The target is the molybdopterin synthase sulfur carrier subunit from Chloroflexota, possibly one domain of it, with the sequence: MNIHIRYFASLREIVGRSEETLTLSEGASVADARTHLLTRYPRLQSIIERCIYALNKQYVPMETTLHDGDEVVFIPPMGGGRECSQSR
The starting antibody, with its heavy and light variable domains numbered sequentially, is: VH: EVQLVESGGGLVQPGGSLRLSCAASGFTVRINFMTWVRQAPGKGLEWVSVINPNGETYYADSVKGRFTISRHNSKNTLFLQMNSLRAEDTAVYYCARLNYDPEKRVWGQGTTVTVSS VL: DIQMTQSPSSLSASVGDRVTITCRASQSIGDELNWYQQKPGKAPKLLIFAGSSLQTGAPSRFSGSGSGTDFTLTISSLQPEDFATYYCQQYYSLSRLTFGQGTKLEIK

Computed backbone of the complex, before any changes:
Amino acid sequence: MNIHIRYFASLREIVGRSEETLTLSEGASVADARTHLLTRYPRLQSIIERCIYALNKQYVPMETTLHDGDEVVFIPPMGGGRECSQSR
Amino acid sequence: EVQLVESGGGLVQPGGSLRLSCAASGFTVRINFMTWVRQAPGKGLEWVSVINPNGETYYADSVKGRFTISRHNSKNTLFLQMNSLRAEDTAVYYCARLNYDPEKRVWGQGTTVTVSS
Amino acid sequence: DIQMTQSPSSLSASVGDRVTITCRASQSIGDELNWYQQKPGKAPKLLIFAGSSLQTGAPSRFSGSGSGTDFTLTISSLQPEDFATYYCQQYYSLSRLTFGQGTKLEIK
């Protein structure tokens, strides 16, 4: 299934793009998407587990099941990206 | 249909305390970013504090250590506890729901706090 | 914090004039910028979101443009009810919102 990822704030800075599509197994969760992104972008390691997750514009827990065409957004818990990036 | 109503403002002496309330209807406070913004007389808008869906809280430097943002989930109400009040805290205080989608943003009407001898 | 700098701080204009107000962010915020209108004794009212999108119910004479660090609010033909203070506000950081200092628009 294809999941649309939208990056917010500091995650956008780390990843270097505003959005992308992931291909995940059927029945995958937000946590599985998170794991997949960590493999692709190791610099997210310290940050992405503390993010707030949105699914189709609703905030959801990481266990939430995904479906084809869903939009997932990762939002840092603090503004300005500082907490999710910790880059300085 | 989505509304935020602030209350609890008033006149208080310097060094005093006051608790503001923000009653929400049409959505659940606990699962949203909720914020306080203030405006001193004749001045611009100033962000004060936020509580996020995870319950983490953040404060402007001007109020850190004196103000506490909180929520009561069964009452669906946001609070701002203001301690050690100063004259420069005199303002209209607004609560708001935030979202990365600007169409989901909601502001209250404001409640006035006056800190004066 | 992301600093938002508006220009000008105040402006005098006549009914029917075209008015332009600018806002600069201290870092790129994409298009994640609001424009608010505030009249004395009233709460701020959203006019423009996402840099250029007109809020439902806002007059079509208001428009927004820009992305990244530089943003502009334009009023194509001033009306008497447009004399107010205008604020830009970034929402790139939901946990540390910041506002421009405001632009007071006065009748000439």
């Amino acid at each position: 299934m294809n999941i649309h990822i939208r990056y917010f704030a500091s995650l956008r800075e780390i990843v270097g793009r505003s959005e992308e599509t992931l291909t995940l197994s059927e029945g995958a969760s937000v946590a599985d998407a998170r794991t997949h992104l960590l493999t692709r972008y190791p610099r997210l390691q310290s940050i992405i587990e503390r993010c707030i997750y949105a699914l189709n514009k609703q905030y959801v827990p990481m266990e939430t099941t995904l479906h084809d065409g869903d939009e997932v957004v990762f939002i840092p818990p603090m503004g300005g990206g500082r907490e999710c990036s910790q880059s300085r | 249909e989505v509304q935020l109503v602030e209350s609890g403002g008033g006149l208080v002496q310097p060094g005093g305390s006051l608790r503001l309330s923000c009653a929400a209807s049409g959505f659940t406070v606990r699962i949203n970013f909720m914020t306080w913004v203030r405006q001193a007389p004749g001045k611009g808008l100033e962000w004060v504090s936020v509580i996020n869906p995870n319950g983490e809280t953040y404060y402007a430097d001007s109020v850190k250590g004196r103000f506490t943002i909180s929520r009561h989930n069964s009452k669906n109400t946001l609070f701002l506890q203001m301690n050690s009040l100063r004259a420069e805290d005199t303002a209209v205080y607004y609560c708001a729901r935030l979202n990365y989608d600007p169409e989901k943003r909601v502001w209250g009407q404001g409640t006035t706090v006056t800190v004066s001898s | 914090d992301i600093q938002m700098t508006q220009s000008p701080s105040s402006l005098s204009a006549s009914v029917g004039d075209r008015v332009t107000i600018t806002c600069r962010a201290s870092q790129s915020i994409g298009d994640e910028l609001n424009w608010y209108q505030q009249k004395p004794g009233k709460a701020p009212k959203l006019l423009i979101f996402a840099g250029s999108s007109l809020q439902t119910g806002a007059p079509s004479r208001f428009s927004g443009s820009g992305s990244g660090t530089d943003f502009t609010l334009t009023i194509s033909s001033l009306q008497p009810e447009d004399f107010a203070t205008y604020y830009c506000q970034q929402y790139y950081s939901l946990s540390r919102l910041t506002f421009g200092q405001g632009t007071k628009l006065e009748i000439k």
Every structure here was predicted, and each call of better or worse binding was computed from the modelled interface; none was measured.

Round 1 brought two light-chain mutations, G30L in CDR-L1 and G51A in CDR-L2. The starting complex had no modelled pose reliable enough to say what either glycine touched. Predicted affinity rose, and both mutations entered the parent sequence. Light L30 now lay against the target's R12 and E13, while light A51 made no lasting contact. A likely reason is that leucine offered a greasy surface where glycine had no side chain, though the two changes were not tested apart.

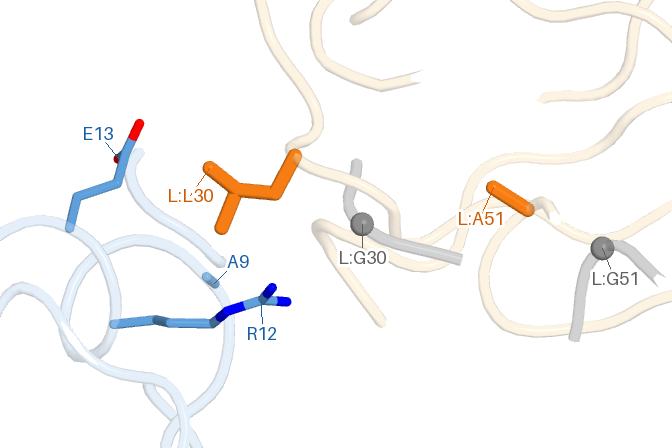
Light G30L and G51A, with the old side chains in gray, the new ones in orange and the target's A9, R12 and E13 in blue. Only one of the repeated predictions is pictured each time, with dashes for its possible hydrogen bonds; the description keeps to bonds found in a majority of the models.

Round 2 changed the heavy chain at I31N in CDR-H1 and T57I in CDR-H2. Heavy I31 had only grazed the target's Y59, and heavy T57 had no lasting contact. Predicted binding was improved, and the parent sequence took both mutations. Yet heavy N31 still only grazed Y59, and heavy I57 touched nothing consistently. The gains were elsewhere: heavy Y100 now lay against Y59, and the backbone of light S95 hydrogen-bonded to that of the target's P77. The contacts of the mutated residues themselves do not explain the result.

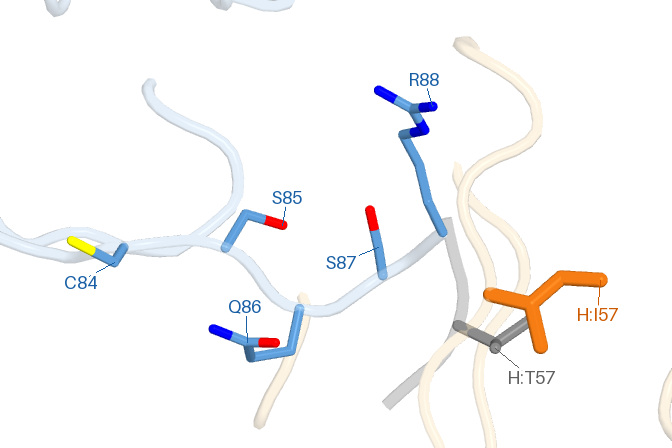
Heavy T57I, with the target's C84, S85, Q86, S87 and R88.

Round 3 combined heavy N52Y in CDR-H2, heavy N99S and K104R in CDR-H3, and light S93D in CDR-L3. Heavy N52 had rested on the target's I52, heavy N99 on Y59 and heavy K104 on K57, while light S93 had hydrogen-bonded to the backbone of M78. Predicted affinity rose again, and all four were carried forward. Heavy Y52 kept the contact with I52 and added P77, both by packing and by a hydrogen bond to its backbone. Heavy R104 gained a hydrogen bond to the backbone of K57, and light D93 bonded to that of G79. Heavy S99 touched Y59 only lightly, and light S95 lost its bonds to P77. Tyrosine's larger, aromatic yet polar side chain probably suited the edge near P77, but the round does not isolate it.

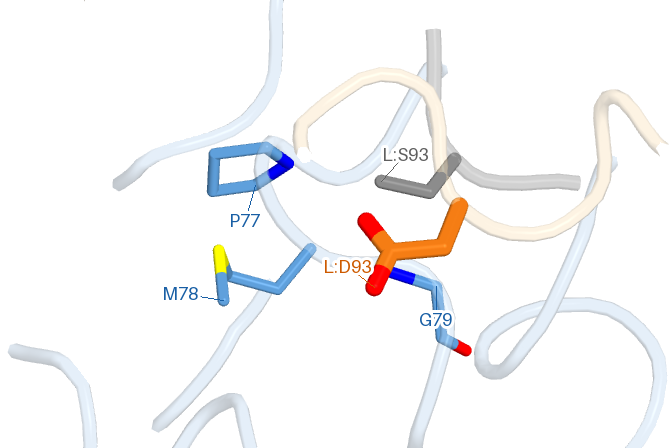
Light S93D, with the target's P77, M78 and G79.

Round 4 tested two neighbors in CDR-H2, heavy Y52I and P53W. Heavy Y52 held I52 and P77 as just described, and heavy P53 lay against the target's I52 and Y59. Predicted binding was sharply reduced, so the parent sequence stayed as it was. The new model was too uncertain to assign contacts to either residue. Isoleucine cannot form a side-chain hydrogen bond, and tryptophan is far bulkier than proline; either change may have contributed.

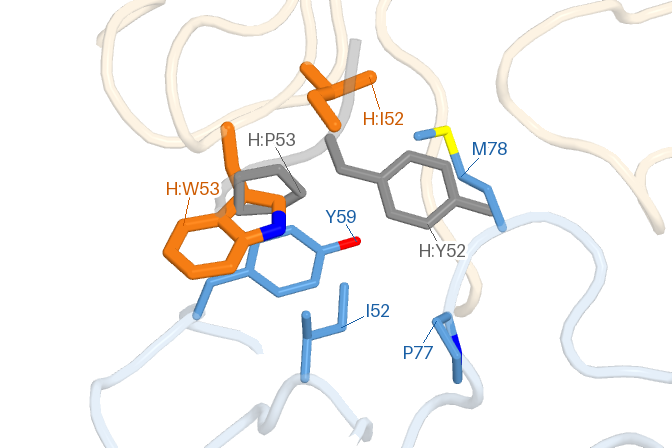
Heavy Y52I and P53W, with the target's I52, Y59, P77 and M78.

Round 5 paired heavy R105A in CDR-H3 with light Q55K in CDR-L2. Neither old residue had a lasting contact with the target. Predicted affinity fell, and neither mutation was kept. The new residues touched nothing consistently either, but nearby heavy Y100 and R104 lost their hydrogen bonds to the backbone of the target's K57, and heavy D101 lost its packing there. The weaker grip around K57 may account for the fall, though not which mutation caused it.

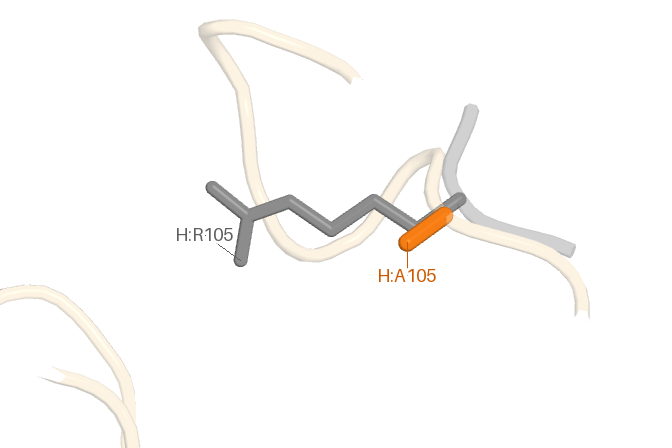
Heavy R105A, with no target residue close enough to be drawn.

Round 6 brought the same two mutations, heavy R105A and light Q55K, together with heavy R30S in CDR-H1 and heavy L98T in CDR-H3. Of the four old residues, only heavy L98 came near the target, grazing Y59. This time predicted affinity rose, and all four joined the parent sequence. None of the new residues made a lasting contact. Light Y91 and L94 now packed against the target's F8, although heavy F33 lost I75, and heavy Y100 and D101 again lost contacts at K57. Adding R30S and L98T evidently changed the outcome, but the contacts do not show how, or which of them mattered.

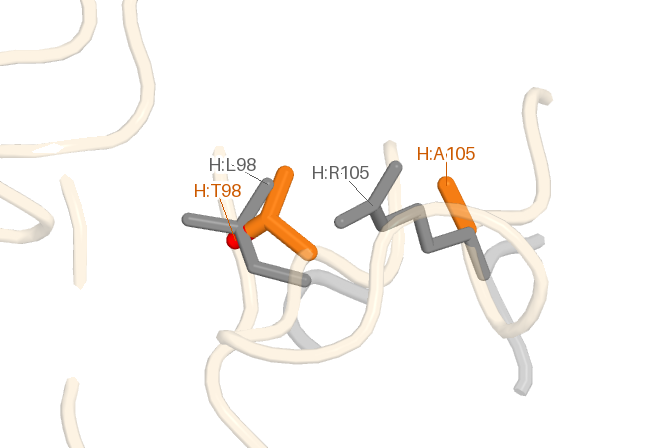
Heavy L98T and R105A, with no target residue close enough to be drawn.

Round 7 turned to the light chain with L30R and D93T. Light L30 lay against the target's A9, R12 and E13; light D93 was hydrogen-bonded to the backbone of G79 and formed a salt bridge with R82. Predicted binding was greatly reduced, and the parent sequence was unchanged. The whole pose shifted. Light R30 sat close to R12, light T93 made no lasting contact, and light D31 lost its salt bridge with R12. Placing a positive charge beside the positively charged R12 was probably unfavorable, and losing the aspartate may have added to the harm.

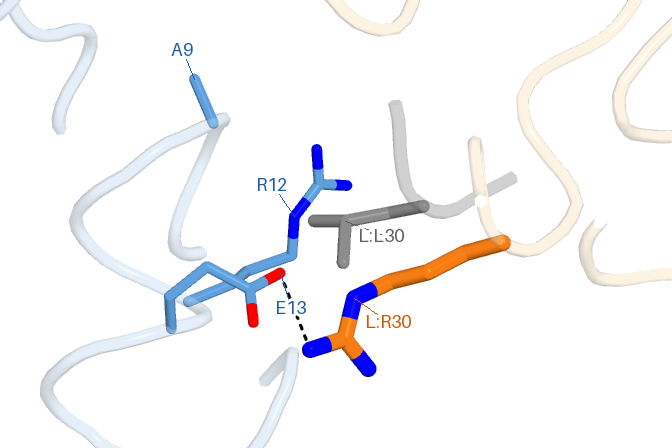
Light L30R, with the target's A9, R12 and E13.

Round 8 carried heavy N31V in CDR-H1 and S99G in CDR-H3. Both old residues only grazed the target's Y59. Predicted affinity rose, and both mutations were adopted. The new residues grazed Y59 just as lightly, but other contacts appeared: heavy E56 formed a salt bridge with the target's R50, the backbone of heavy Y100 hydrogen-bonded to Y59, and light Y92 reached S10. Glycine's small size may have let the loop beside Y100 settle more closely, though valine's share is unknown.

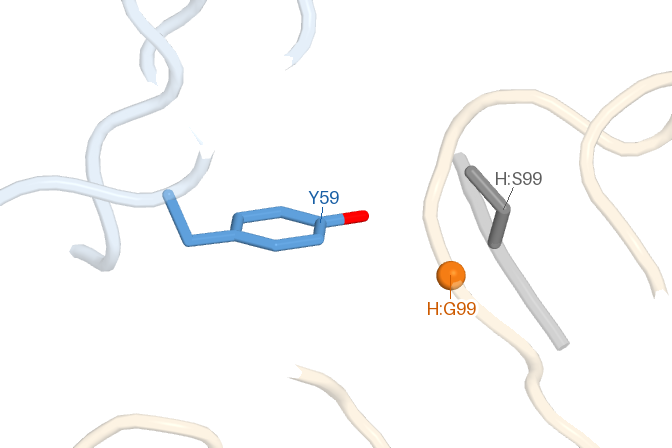
Heavy S99G, with the target's Y59.

Round 9 changed heavy Y52W, E56D and R104E, along with light D93S. In the parent sequence, heavy Y52 held I52 and P77, heavy E56 paired with R50, heavy R104 packed on K57 and bonded to its backbone, and light D93 bonded to the backbone of G79. Predicted affinity fell steeply, and none was kept. Heavy W52 still packed against I52 and P77 and added P76, but the hydrogen bond was gone. Heavy D56 and light S93 had no lasting contacts, while heavy E104 gained a salt bridge with K57. Aspartate's shorter side chain may have failed to span the gap to R50; the new charge pair at K57 did not offset the combined losses.

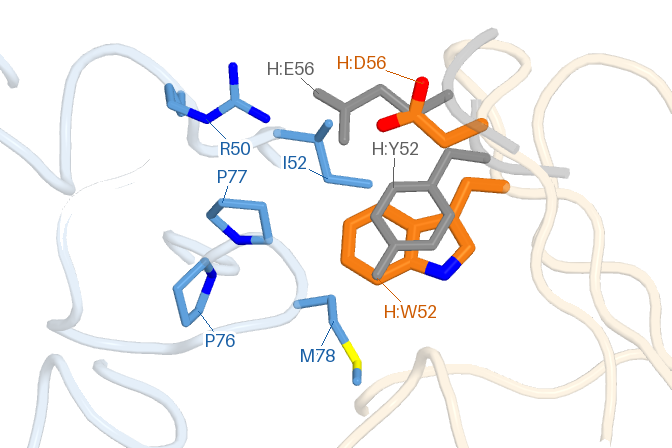
Heavy Y52W and E56D, with the target's R50, I52, P76, P77 and M78.

Round 10 comprised heavy Y58Q, G99T and D101Y, plus light E32Y. Heavy Y58 packed on the target's M78, heavy G99 grazed Y59, and heavy D101 paired with K57. Light E32 packed on F8, bonded to the backbone of A9 and formed a salt bridge with R12. Predicted binding was much reduced, and the parent sequence stood. Heavy Q58 still met M78, heavy Y101 packed on F8 and K57, and light Y32 kept F8 and A9. What vanished were the salt bridges with K57 and R12, so replacing negative residues with neutral ones is a plausible cause, among others.

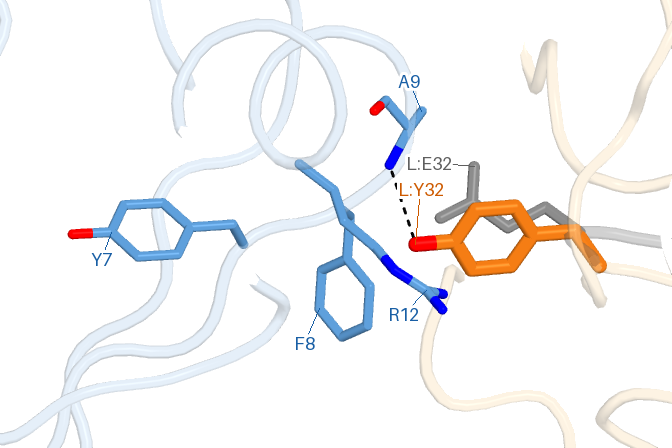
Light E32Y, with the target's Y7, F8, A9 and R12.

Round 11 joined heavy Y52S and D101P to light Y91F and Y92E. Besides the roles already given for heavy Y52 and D101, light Y91 packed on the target's F8, and light Y92 covered A9, S10, G79 and G80 while hydrogen-bonding to E13. Predicted affinity dropped heavily, and no mutation was retained. Heavy S52 only brushed I52, heavy P101 lost its salt bridge, and light E92 kept A9 while pairing with R12. Light F91 still covered F8. The pose moved, and heavy Y100 left Y59 and I75. Serine's small side chain may have given too little surface at position 52, but four changes came at once.

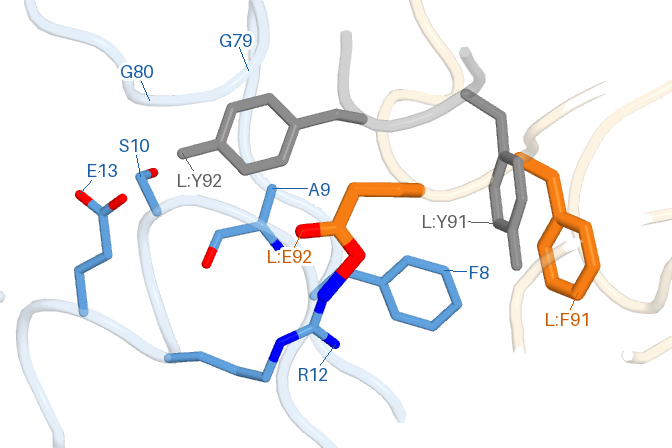
Light Y91F and Y92E, with the target's F8, A9, S10, R12, E13, G79 and G80.

Round 12 tested heavy Y58W and R104T with light E32Q and S95I. Heavy Y58, R104 and light E32 had the contacts described above, while light S95 lightly touched the target's P77 and M78. Predicted binding was again far weaker, and the parent sequence was retained. Heavy W58 moved its packing to G79, and heavy T104 lost K57 altogether. Light Q32 kept F8 and A9 but not the salt bridge with R12, as expected of a neutral side chain. Light I95 gained packing on P77, M78 and G79, so added greasy contact there did not rescue the set.

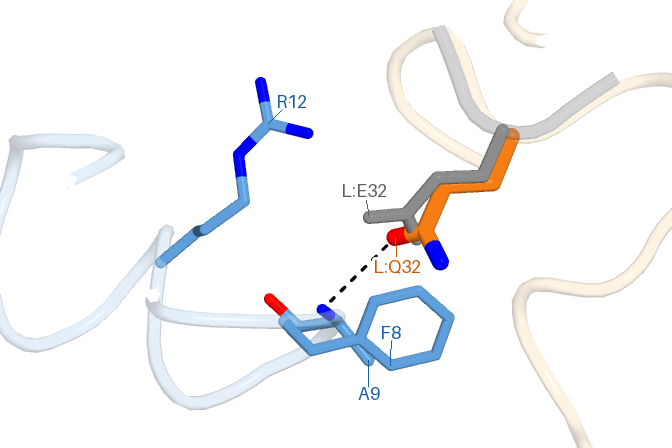
Light E32Q, with the target's F8, A9 and R12.

Round 13 combined heavy R104L with light D31V, Y91M and S95F. Light D31 formed a salt bridge with the target's R12; the other three held K57, F8 and the P77–M78 edge as before. Predicted affinity fell by a large margin, and nothing was carried forward. Heavy L104 still packed on K57 but lost its hydrogen bond, light V31 lost R12, and light M91 lost F8. Light F95 reached I75. Swapping charged side chains for greasy ones removed polar contacts, a probable part of the loss.

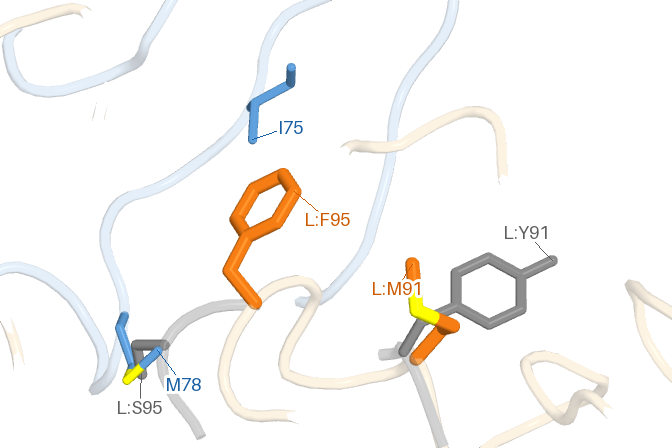
Light Y91M and S95F, with the old binder laid onto the new pose and the target's I75 and M78 drawn.

Round 14 changed heavy Y58K, G99S and D101E, and light Y92V. The old residues met M78, Y59, K57 and the A9–G80 surface respectively. Predicted binding was markedly reduced, leaving the parent sequence in place. Heavy K58 merely skimmed G79, G80 and G81, and light V92 kept only A9. Heavy S99 still grazed Y59, while heavy E101 actually held K57 and added a salt bridge with R6. The smaller valine and the loss of an aromatic ring at heavy 58 may have cost packing that the extra charge pair did not repay.

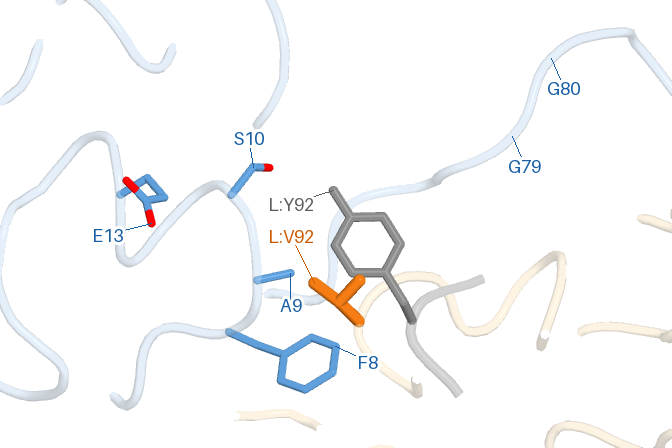
Light Y92V, with the target's F8, A9, S10, E13, G79 and G80.

Round 15 paired heavy F33W in CDR-H1 with Y100K in CDR-H3. Heavy F33 packed on the target's I52 and Y59. Heavy Y100 filled a largely greasy pocket of F8, A54, Y59, V73 and I75. Predicted affinity collapsed, and neither mutation was kept. The model no longer placed either residue reliably. A charged lysine is poorly suited to such surroundings, which probably contributed, although the bulkier tryptophan cannot be excluded.

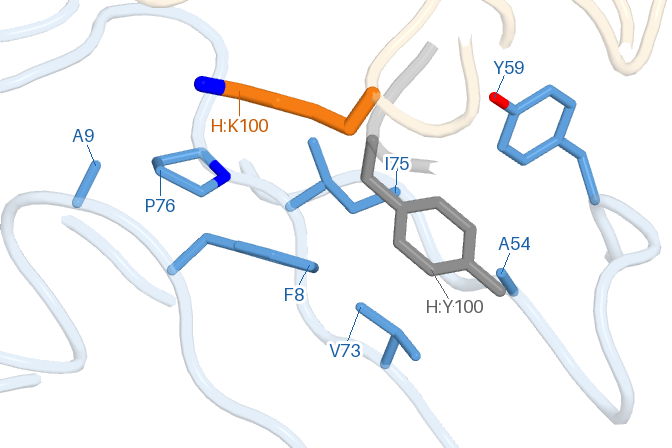
Heavy Y100K, with the target's F8, A9, A54, Y59, V73, I75 and P76.

Round 16 tried light L30A and D93S. Light L30 still covered A9, R12 and E13, and light D93 bonded to the backbone of G79. Predicted binding was reduced, though less drastically than in the preceding round, and the parent sequence remained. Light A30 only brushed R12, light S93 packed on G79 without the hydrogen bond, and light D31 lost its salt bridge with R12. Alanine's smaller surface is a reasonable explanation, shared with the loss at position 93.

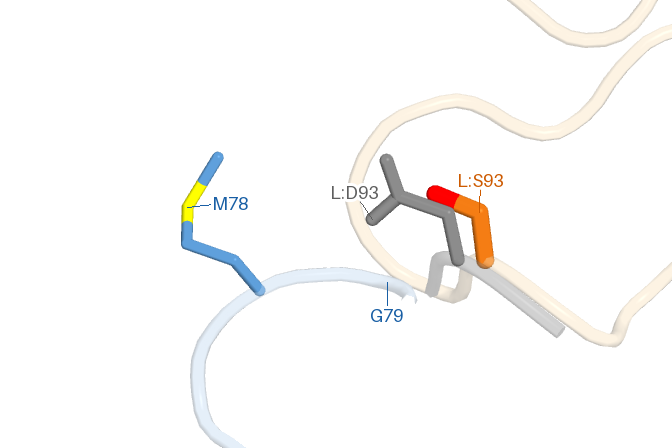
Light D93S, with the target's M78 and G79.

Round 17 introduced light L30F and Y92N, at positions whose old contacts were those given above. Predicted binding was essentially unchanged, so the parent sequence was not replaced. Light F30 still packed on R12 and E13, and light N92 exchanged its broad packing for a hydrogen bond to the backbone of G80. The salt bridge from light D31 to R12 disappeared, as did the bond from light E32 to A9. Another large, greasy side chain at position 30 probably preserved much of what leucine provided.

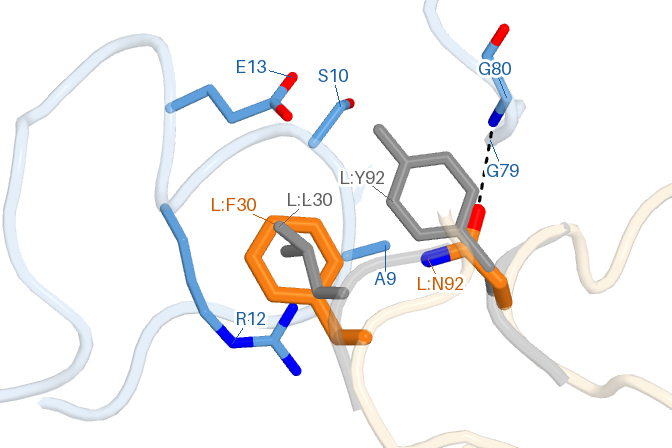
Light L30F and Y92N, with the target's A9, S10, R12, E13, G79 and G80.

The best design overall was therefore the parent sequence set in round 8, predicted to bind far better than the start: VH: EVQLVESGGGLVQPGGSLRLSCAASGFTVSVNFMTWVRQAPGKGLEWVSVIYPNGEIYYADSVKGRFTISRHNSKNTLFLQMNSLRAEDTAVYYCARTGYDPERAVWGQGTTVTVSS VL: DIQMTQSPSSLSASVGDRVTITCRASQSILDELNWYQQKPGKAPKLLIFAASSLKTGAPSRFSGSGSGTDFTLTISSLQPEDFATYYCQQYYDLSRLTFGQGTKLEIK

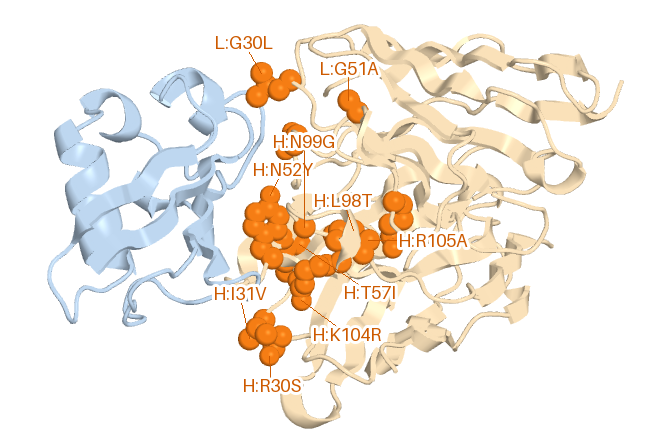
The whole final complex, with the target in pale blue, the binder in pale orange and the side chains that differ from the start as orange spheres.

For this target, the predictions favor an aromatic heavy-chain core. Y100 fills the pocket around F8, Y59 and I75, with F33 beside it, and the one round that altered both was heavily penalized. At heavy 52, tyrosine outperformed every set containing isoleucine, tryptophan or serine, consistent with a need for both packing on I52 and a polar contact at P77. Heavy Y58 is also best left alone, though its replacements were never tested singly.

Around this core, the target's positive residues favor negative partners: heavy E56 for R50, heavy D101 for K57, and light E32 for R12. Heavy R104 is an exception, serving K57 through packing and a hydrogen bond to its backbone. Such pairs are not sufficient, since sets that added new ones still fell, and light D31's bridge to R12 could vanish without a predicted loss.

Light 30 favors a large, greasy side chain, either leucine or phenylalanine; alanine and especially arginine came with losses. Light 93 favors aspartate, although serine and threonine were tested only alongside other changes. Light Y91 suits F8, while light 92 is less settled, since asparagine was tolerated beside F30. The predictions advise against positive charge near R12 or in the greasy pocket, against bulk at heavy 53, and against assuming that more contact at light 95 means better binding.